Reshaping a minibinder against a Methanocaldococcus jannaschii isomerase

Our starting design is a helical minibinder of 77 residues that rests against loops, strands and short helical stretches of its target, the 1-(5-phosphoribosyl)-5-[(5-phosphoribosylamino)methylideneamino] imidazole-4-carboxamide isomerase of Methanocaldococcus jannaschii. Every structure and binding change here is a computational prediction, not a measurement.

Target sequence: MIIIPAVDLKDKKCVQLIQGDPNKKHLELNNPVEVAKKFVDEGAEYLHIIDLDAAFGTGNNRDVIKNIIKEVNVPVEVGGGIRNLEIAKELISLGVDRVIVGTKAILEPKFIDDLNKEIGKDKIVLAVECKEGKVVIKGWKEKVDKTPIEVIKEFEDKVGYILFTNVDVEGLLKGINVDIIKELIEKTDIPIIYSGGITTLEDIKALKELGIYGVVIGSALYKGLIDLKKALEIVKN

Starting binder sequence: MTEEEKLVEYLVKSLRKVQASDDKGLNKRLIDEAVDRIKEYAKNSDEDDDVIMASLARQIEAAGVKIWEFAHYLAPG

In silico complex, binder last:
Amino acid sequence: MIIIPAVDLKDKKCVQLIQGDPNKKHLELNNPVEVAKKFVDEGAEYLHIIDLDAAFGTGNNRDVIKNIIKEVNVPVEVGGGIRNLEIAKELISLGVDRVIVGTKAILEPKFIDDLNKEIGKDKIVLAVECKEGKVVIKGWKEKVDKTPIEVIKEFEDKVGYILFTNVDVEGLLKGINVDIIKELIEKTDIPIIYSGGITTLEDIKALKELGIYGVVIGSALYKGLIDLKKALEIVKN
Amino acid sequence: MTEEEKLVEYLVKSLRKVQASDDKGLNKRLIDEAVDRIKEYAKNSDEDDDVIMASLARQIEAAGVKIWEFAHYLAPG
Repeated sequence: MIIIPAVDLKDKKCVQLIQGDPNKKHLELNNPVEVAKKFVDEGAEYLHIIDLDAAFGTGNNRDVIKNIIKEVNVPVEVGGGIRNLEIAKELISLGVDRVIVGTKAILEPKFIDDLNKEIGKDKIVLAVECKEGKVVIKGWKEKVDKTPIEVIKEFEDKVGYILFTNVDVEGLLKGINVDIIKELIEKTDIPIIYSGGITTLEDIKALKELGIYGVVIGSALYKGLIDLKKALEIVKN
Repeated sequence: MTEEEKLVEYLVKSLRKVQASDDKGLNKRLIDEAVDRIKEYAKNSDEDDDVIMASLARQIEAAGVKIWEFAHYLAPG
């Protein structure tokens, strides 16, 4: 199992939401390249990057992404606002290893066909966000009444990886939902990357034992709830 | 005020309440209502969802709300 630190980008800064703090503060770090280098120096072999400016259409952080790739010698995946082939191809040309696509791909399966033809399925991560056992779509004009496994079975031959995220308004998980993860692992052979609510080394061990390919860890690393070196030791065995 | 400006005013007030509250039930309701208001506005518009969200995001940020804190609910994929 691969440990994948998250580096979320907004206005050329690294950002993280700090939930459970009495003041409800967020974290903003001025040097995302140094953050990425620190994770790699601690032993991370892969990075997860979300461009929040690209996601909202308020700009992008491609220069920061390019500098991260230049300064770290590990592959990175990038998501946020990848709505057409031109954007995906630009990211690949910067040296991005995988592009993460979500709402557009689920609503317009032809986009995945065209993307696969252009860059190959091994460079494509399909983001599947789950709330209360159903896939959630961030587009507001269409609802998808499908389970995560129904969406995964539709796309598993067209993409290389699934990014499965458990989403909640409270920003707290009631622990890892083992039952849905077991169902996903039993019903598909596609590599699953899990994200959402990983706060302890026990969570990482449980996900490894379930057969998860990789785990994206965000705020728990920045808050010091998880020591990255210890997490990497758990997954080596 | 335009319909978009009225929506932005509502969203700013609603998202500030979420930031100030530890009540998980209230916060879920406020977020769900915010999403439903955006969907209703978008349904009555000829603009693409991406254009609508970019315009709303700029105005919400201009009012001092850090919209990226709500990316799981509001960002188009």

The binder's Val35, Ile38 and Lys39 in helix 2, with Asp49 and Met53 in helix 3, gather around target Trp140. Its Met53, Ala57, Ile67, Ala71 and Ala75 surround target Phe56, while its Lys66, Trp68 and Glu69 meet the strands carrying target Leu17 and His26. Each round makes replacements in the best binder so far, which we call the parent.

Round 1. How would you characterise the effect on binding of changing aspartate 49 to glutamate?

Result: Neutral, with predicted binding about the same. Both side chains lie against target Trp140 and Lys141, and the longer glutamate adds a salt bridge to that lysine. Competition from water may leave such a pairing worth little. The parent stays.

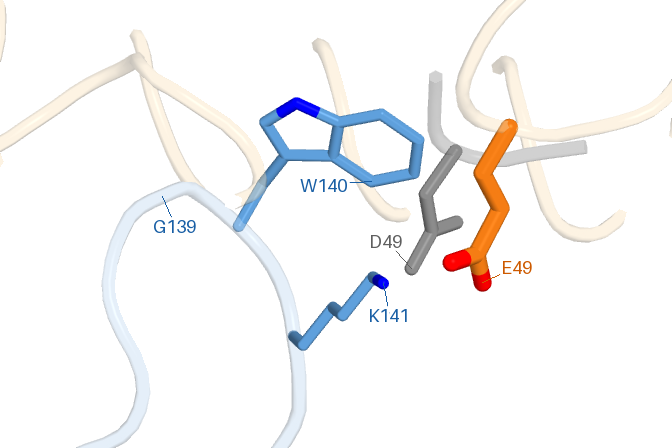
Aspartate 49 to glutamate, with the old side chain gray, the new one orange, and target Gly139, Trp140 and Lys141 blue. In every panel, a dashed line is a polar contact in that particular model; the discussion ignores those that don't recur across predictions.

Round 2. In which direction, if any, does binding move when we change tryptophan 68 to methionine?

Result: Steeply downward, in the prediction. From helix 4, the tryptophan touches target Lys10, Val15, Gln16, Leu17, His26 and Leu52. With methionine, the binder has no reliable placement. A thin, flexible chain probably cannot fill the space of the broad ring, and we keep tryptophan.

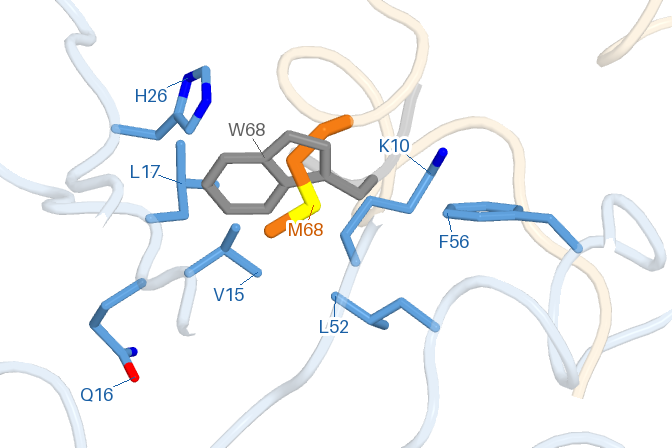
Tryptophan 68 to methionine, among target Lys10, Val15, Gln16, Leu17, His26, Leu52 and Phe56.

Round 3. What does changing aspartate 22 to proline and isoleucine 52 to glutamine do to affinity?

Result: It lowers predicted affinity. Proline removes a salt bridge from a binder loop to target Lys24. Position 52, in helix 3, goes from grazing target Trp140 to grazing Lys141, which binder Ala42 and Ser45 now also contact. The lost bridge may matter, but either replacement could be responsible. Neither is kept.

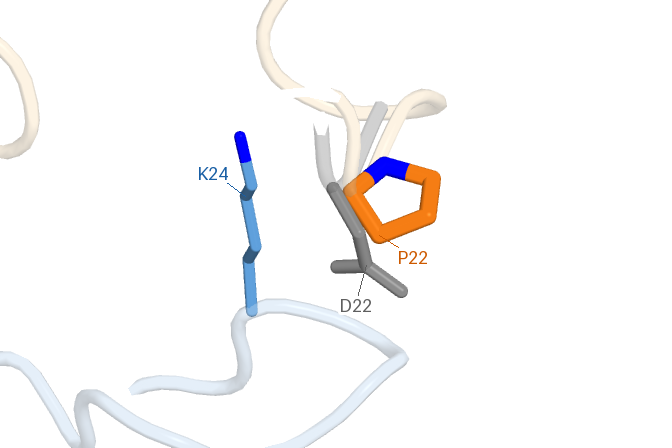
Aspartate 22 to proline, beside target Lys24.

Round 4. Does changing lysine 24 to leucine and alanine 54 to aspartate sacrifice binding strength?

Result: Yes, a great deal of predicted strength. Binder position 24, in helix 2, has no lasting contact either way. In helix 3, Asp54 stays against target Gly57 and gains a salt bridge to Arg83, but the binder shifts and its Trp68 loses target Gln16. A larger, charged residue may fit poorly here, though the pair hides each one's share. Both are dropped.

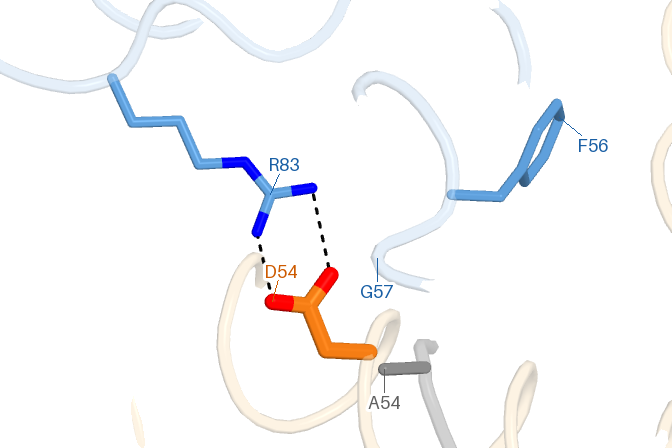
Alanine 54 to aspartate, with target Phe56, Gly57 and Arg83.

Round 5. What is the effect on binding of lysine 39 to glutamate together with alanine 57 to lysine?

Result: Very unfavourable, as binding is expected to suffer badly. In the parent, Lys39 lies on target Trp140 and Ala57 on target Phe56. The variant cannot be placed with confidence, so we can only suspect that a long, charged lysine crowds the phenylalanine, or that glutamate covers the tryptophan poorly. The parent stands.

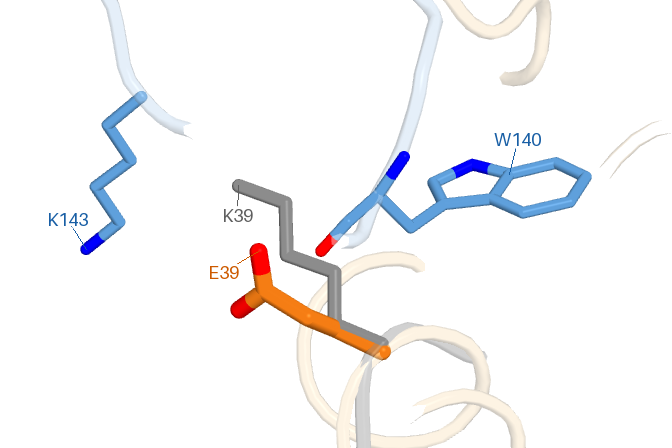
Lysine 39 to glutamate, with the variant laid onto the parent's pose near target Trp140 and Lys143.

Round 6. Which way, if any, does binding go with aspartate 49 to serine?

Result: Neither way to any clear degree, as modelled. Serine still touches target Trp140 but no longer Lys141. Elsewhere, binder His72 gains target Gln19, and binder Ser21 loses its backbone hydrogen bond to target Lys24. With round 1, this suggests that charge at position 49 matters little. Aspartate stays.

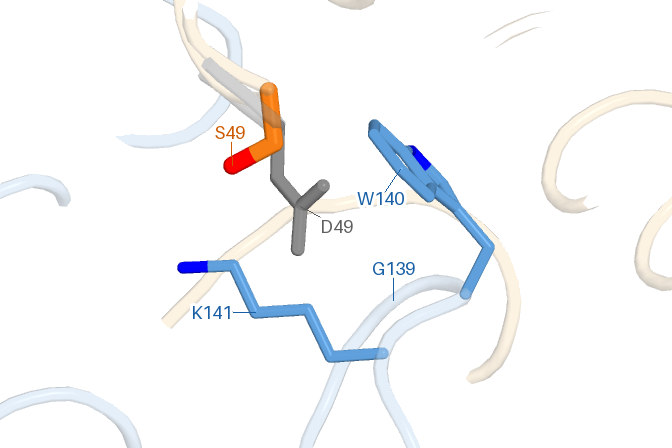
Aspartate 49 to serine, beside target Gly139, Trp140 and Lys141.

Round 7. What happens to affinity when we change glutamate 69 to aspartate?

Result: Computed affinity falls sharply. The shorter side chain in helix 4 keeps the hydrogen bond to target His26 but loses touch with Leu17. The binder shifts and, despite some new contacts, its Ala57 leaves target Phe56 and its Lys66 loses a salt bridge to target Glu28. Holding the histidine with a shorter reach may pull the binder out of position. We keep the parent.

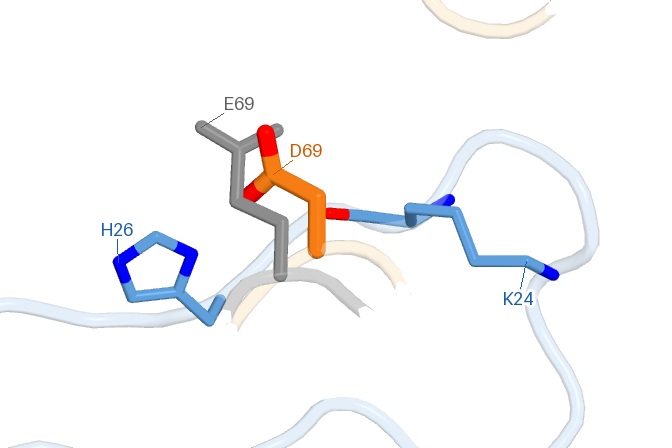
Glutamate 69 to aspartate, with the old binder laid onto the new pose near target Lys24 and His26.

Round 8. Does glycine 77 to aspartate cost binding strength?

Result: No, predicted strength improves. At the binder's C terminus, glycine offers only a backbone hydrogen bond to target Thr103. Aspartate nestles against target Gly102 and Thr103 and hydrogen bonds to their backbone, while its own backbone bonds to target Gly81. Carboxylates pair well with backbone amides, which may explain the gain. This variant becomes the parent.

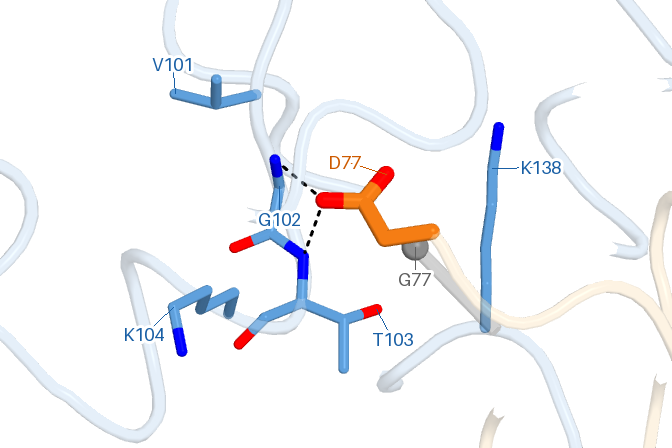
Glycine 77 to aspartate, with target Val101, Gly102, Thr103, Lys104 and Lys138.

Round 9. How is binding affected by lysine 24 to arginine plus leucine 74 to phenylalanine?

Result: The predicted effect is about neutral. Binder position 24 gives up a faint contact with target Glu170. In helix 4, Leu74 rests on target Phe56, whereas phenylalanine only brushes that residue, Gly139 and Trp140. The larger ring seems to find no snug seat, and neither replacement is carried forward.

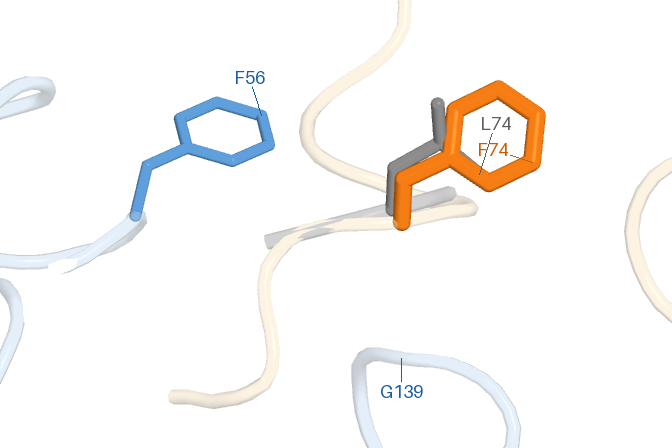
Leucine 74 to phenylalanine, near target Phe56 and Gly139.

Round 10. In which direction, if any, do lysine 28 to glutamate and methionine 53 to phenylalanine take binding?

Result: Downward, with modelled binding deteriorating greatly. Glu28, in helix 2, removes a positive charge near target Lys131, which ought to be harmless. Met53, however, spans target Phe56 and Trp140, and phenylalanine reaches only the tryptophan. Binder Leu74 also loses target Phe56. The rigid ring is the likelier culprit, although it is not tested alone. The parent remains.

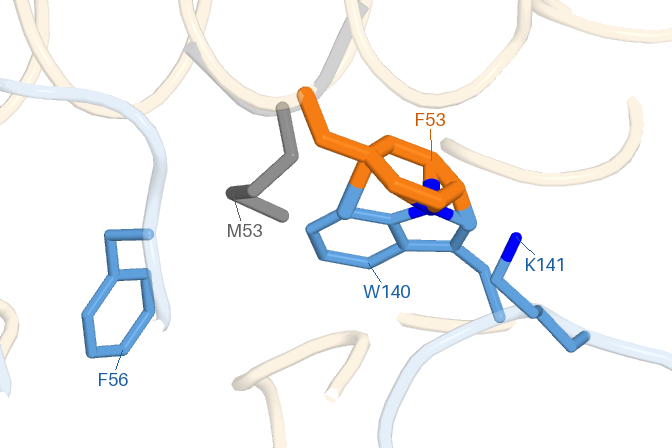
Methionine 53 to phenylalanine, with target Phe56, Trp140 and Lys141.

Round 11. What does lysine 28 to glutamate, paired with glutamate 69 to leucine, do to affinity?

Result: It raises predicted affinity. Glu28 makes no stable contact but ends the like-charge approach to target Lys131. Leu69 stays against target His26, giving up the hydrogen bond and the contact with target Leu17. Less repulsion could help, as could the easier burial of an uncharged side chain, and we cannot separate the two. Both enter the parent.

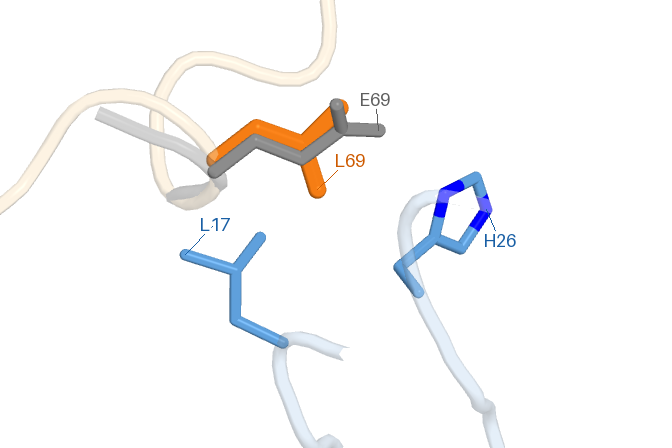
Glutamate 69 to leucine, beside target Leu17 and His26.

Round 12. Do we sacrifice binding strength by changing alanine 42 to valine and leucine 74 to phenylalanine?

Result: No, computed strength improves. In helix 2, valine offers target Trp140 more nonpolar surface than alanine does. Position 74 trades its contact with target Phe56 for a backbone hydrogen bond to Trp140, while binder Pro76 settles on target Phe56. Round 9 makes it tempting to credit valine, but the parent has changed since then and the replacements may cooperate. Both are carried forward.

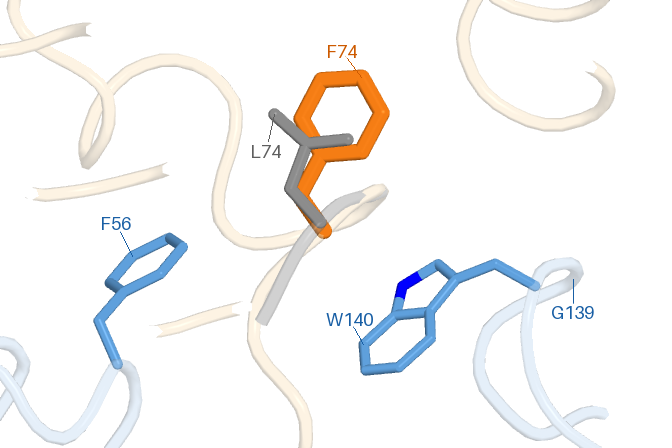
Leucine 74 to phenylalanine, with target Phe56, Gly139 and Trp140.

Round 13. How would you describe the effect of aspartate 49 to histidine with phenylalanine 70 to asparagine?

Result: Strongly unfavourable for predicted binding. The parent's Asp49 touches target Trp140, and its Phe70, in helix 4, lies against target Lys24. No dependable arrangement emerges for the variant. Since position 49 tolerates glutamate and serine, losing the aromatic ring is the more plausible cause, though histidine may contribute. We discard both.

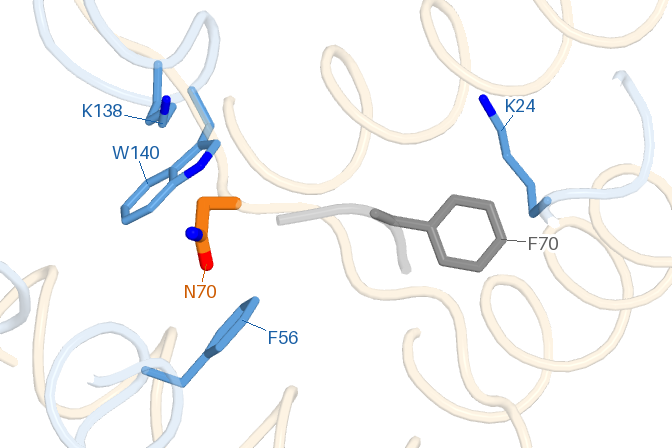
Phenylalanine 70 to asparagine, with the variant laid onto the parent's pose among target Lys24, Phe56, Lys138 and Trp140.

Round 14. Does binding move up, down or not at all with alanine 54 to glutamine?

Result: Down, according to the prediction. Glutamine still meets target Gly57, but binder Val42 loses target Trp140, and binder Leu69 and Phe70 lose target Lys24. As round 4 also suggests, bulk here may disturb how the rest of the binder sits. Alanine stays.

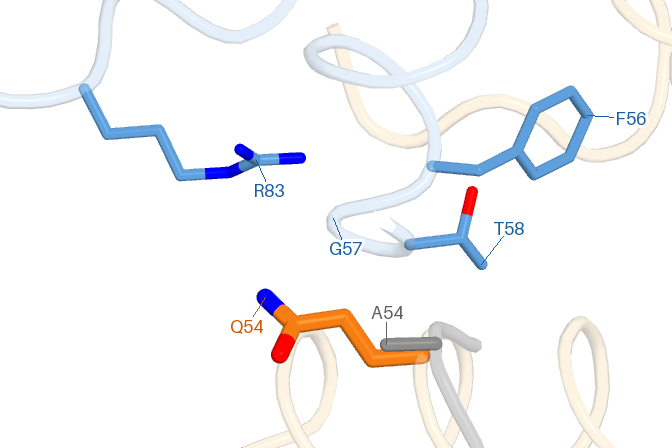
Alanine 54 to glutamine, near target Phe56, Gly57, Thr58 and Arg83.

Round 15. What becomes of affinity with serine 21 to lysine and lysine 66 to isoleucine?

Result: Expected affinity drops a long way. Both positions lie in binder loops. Ser21 only skims target Pro22 and Asn23, whereas Lys66 hydrogen bonds to target His26 and forms a salt bridge with target Glu28. Isoleucine can do neither, which is a plausible cause, but the variant's placement is too uncertain to confirm it. Neither replacement is kept.

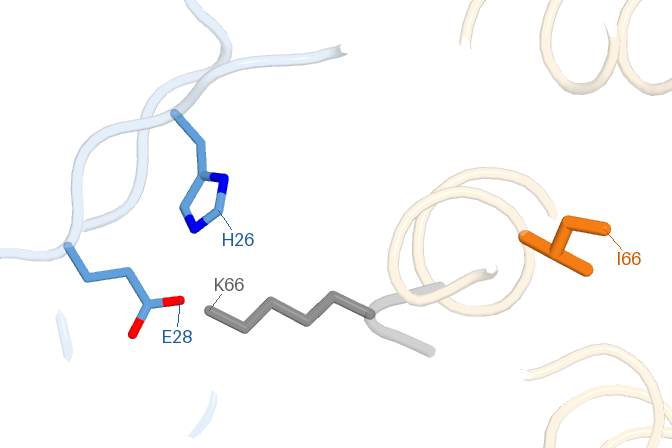
Lysine 66 to isoleucine, with the variant laid onto the parent's pose beside target His26 and Glu28.

Round 16. Does isoleucine 38 to methionine give up binding strength?

Result: Yes, predicted strength is lost. Both residues reach target Trp140 from helix 2, and the visible loss lies elsewhere, in a backbone hydrogen bond from binder His72 to target Lys138. The local contacts do not explain this outcome. We retain isoleucine.

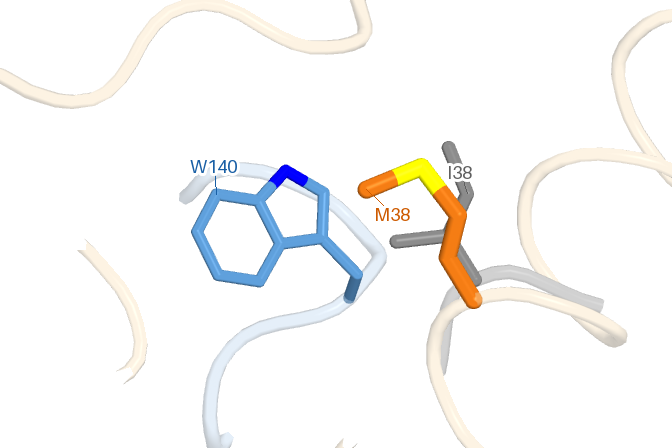
Isoleucine 38 to methionine, beside target Trp140.

Round 17. What effect does lysine 66 to glutamate have on binding?

Result: An unfavourable one, as modelled binding suffers. The hydrogen bond to target His26 disappears, and the salt bridge to target Glu28 gives way to neighbouring negative charges. Binder Asp77 gains a hydrogen bond to target Thr103, apparently too little to compensate. Lysine stays.

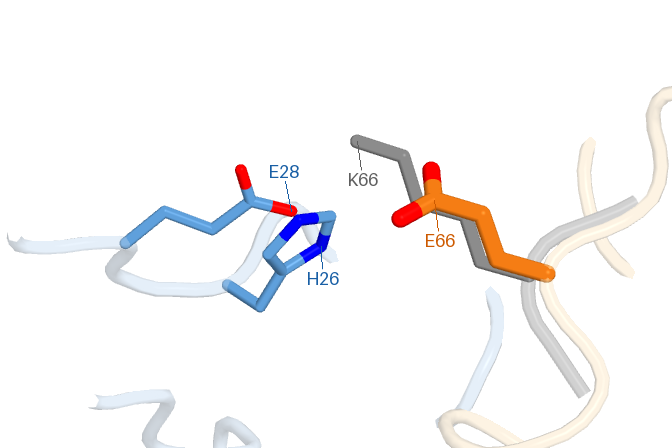
Lysine 66 to glutamate, with target His26 and Glu28.

Round 18. Which way, if any, does binding shift with arginine 58 to asparagine and alanine 75 to lysine?

Result: Downward, with weaker binding predicted. Position 58, in helix 3, touches target Thr58 either way. In the binder's tail, Lys75 keeps target Phe56 and adds Ala55, but brings its charge close to target Lys138. Binder Asp50 also loses its salt bridge to target Lys141. Repulsion may contribute, although neither replacement is isolated. The parent is unchanged.

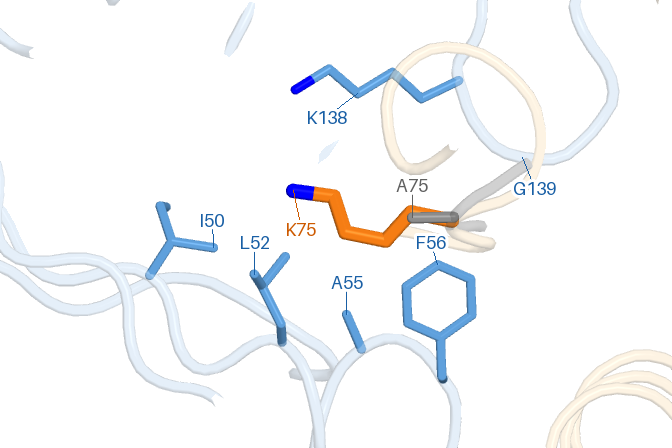
Alanine 75 to lysine, among target Ile50, Leu52, Ala55, Phe56, Lys138 and Gly139.

The best design is therefore that of round 12, with a confidently modelled interface and far better predicted binding than the start. It carries lysine 28 to glutamate, alanine 42 to valine, glutamate 69 to leucine, leucine 74 to phenylalanine and glycine 77 to aspartate.

Final binder sequence: MTEEEKLVEYLVKSLRKVQASDDKGLNERLIDEAVDRIKEYVKNSDEDDDVIMASLARQIEAAGVKIWLFAHYFAPD

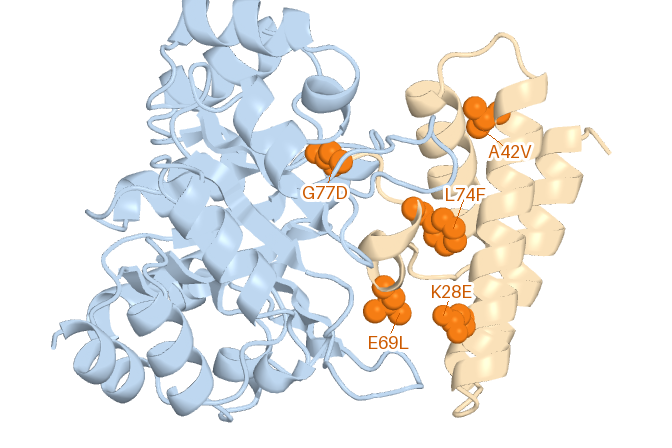
The whole final complex, with the target pale blue, the binder pale orange and the side chains that differ from the start as orange spheres.

So what does this target want from a binder? The predictions favour close, largely nonpolar cover for its Trp140 and Phe56. Binder Ile38, Lys39, Val42 and Met53 serve the first, and Ala57, Ile67, Ala71, Ala75 and Pro76 the second. Along the target's strands, they favour the binder's broad Trp68 ring and a positive Lys66 facing target Glu28, with binder Leu69 and Phe70 against target Lys24 nearby.

They also favour aspartate at binder position 77, although its early contacts do not persist in the final model. Support for binder Glu28 with Leu69, and Val42 with Phe74, comes only as pairs. The predictions argue against enlarging binder Ala54, putting methionine at 38 or 68, aspartate at 69 or a negative charge at 66. Less certainly, because these come from paired replacements, they discourage a ring at 53, lysine at 57 or 75, and a small polar residue at 70.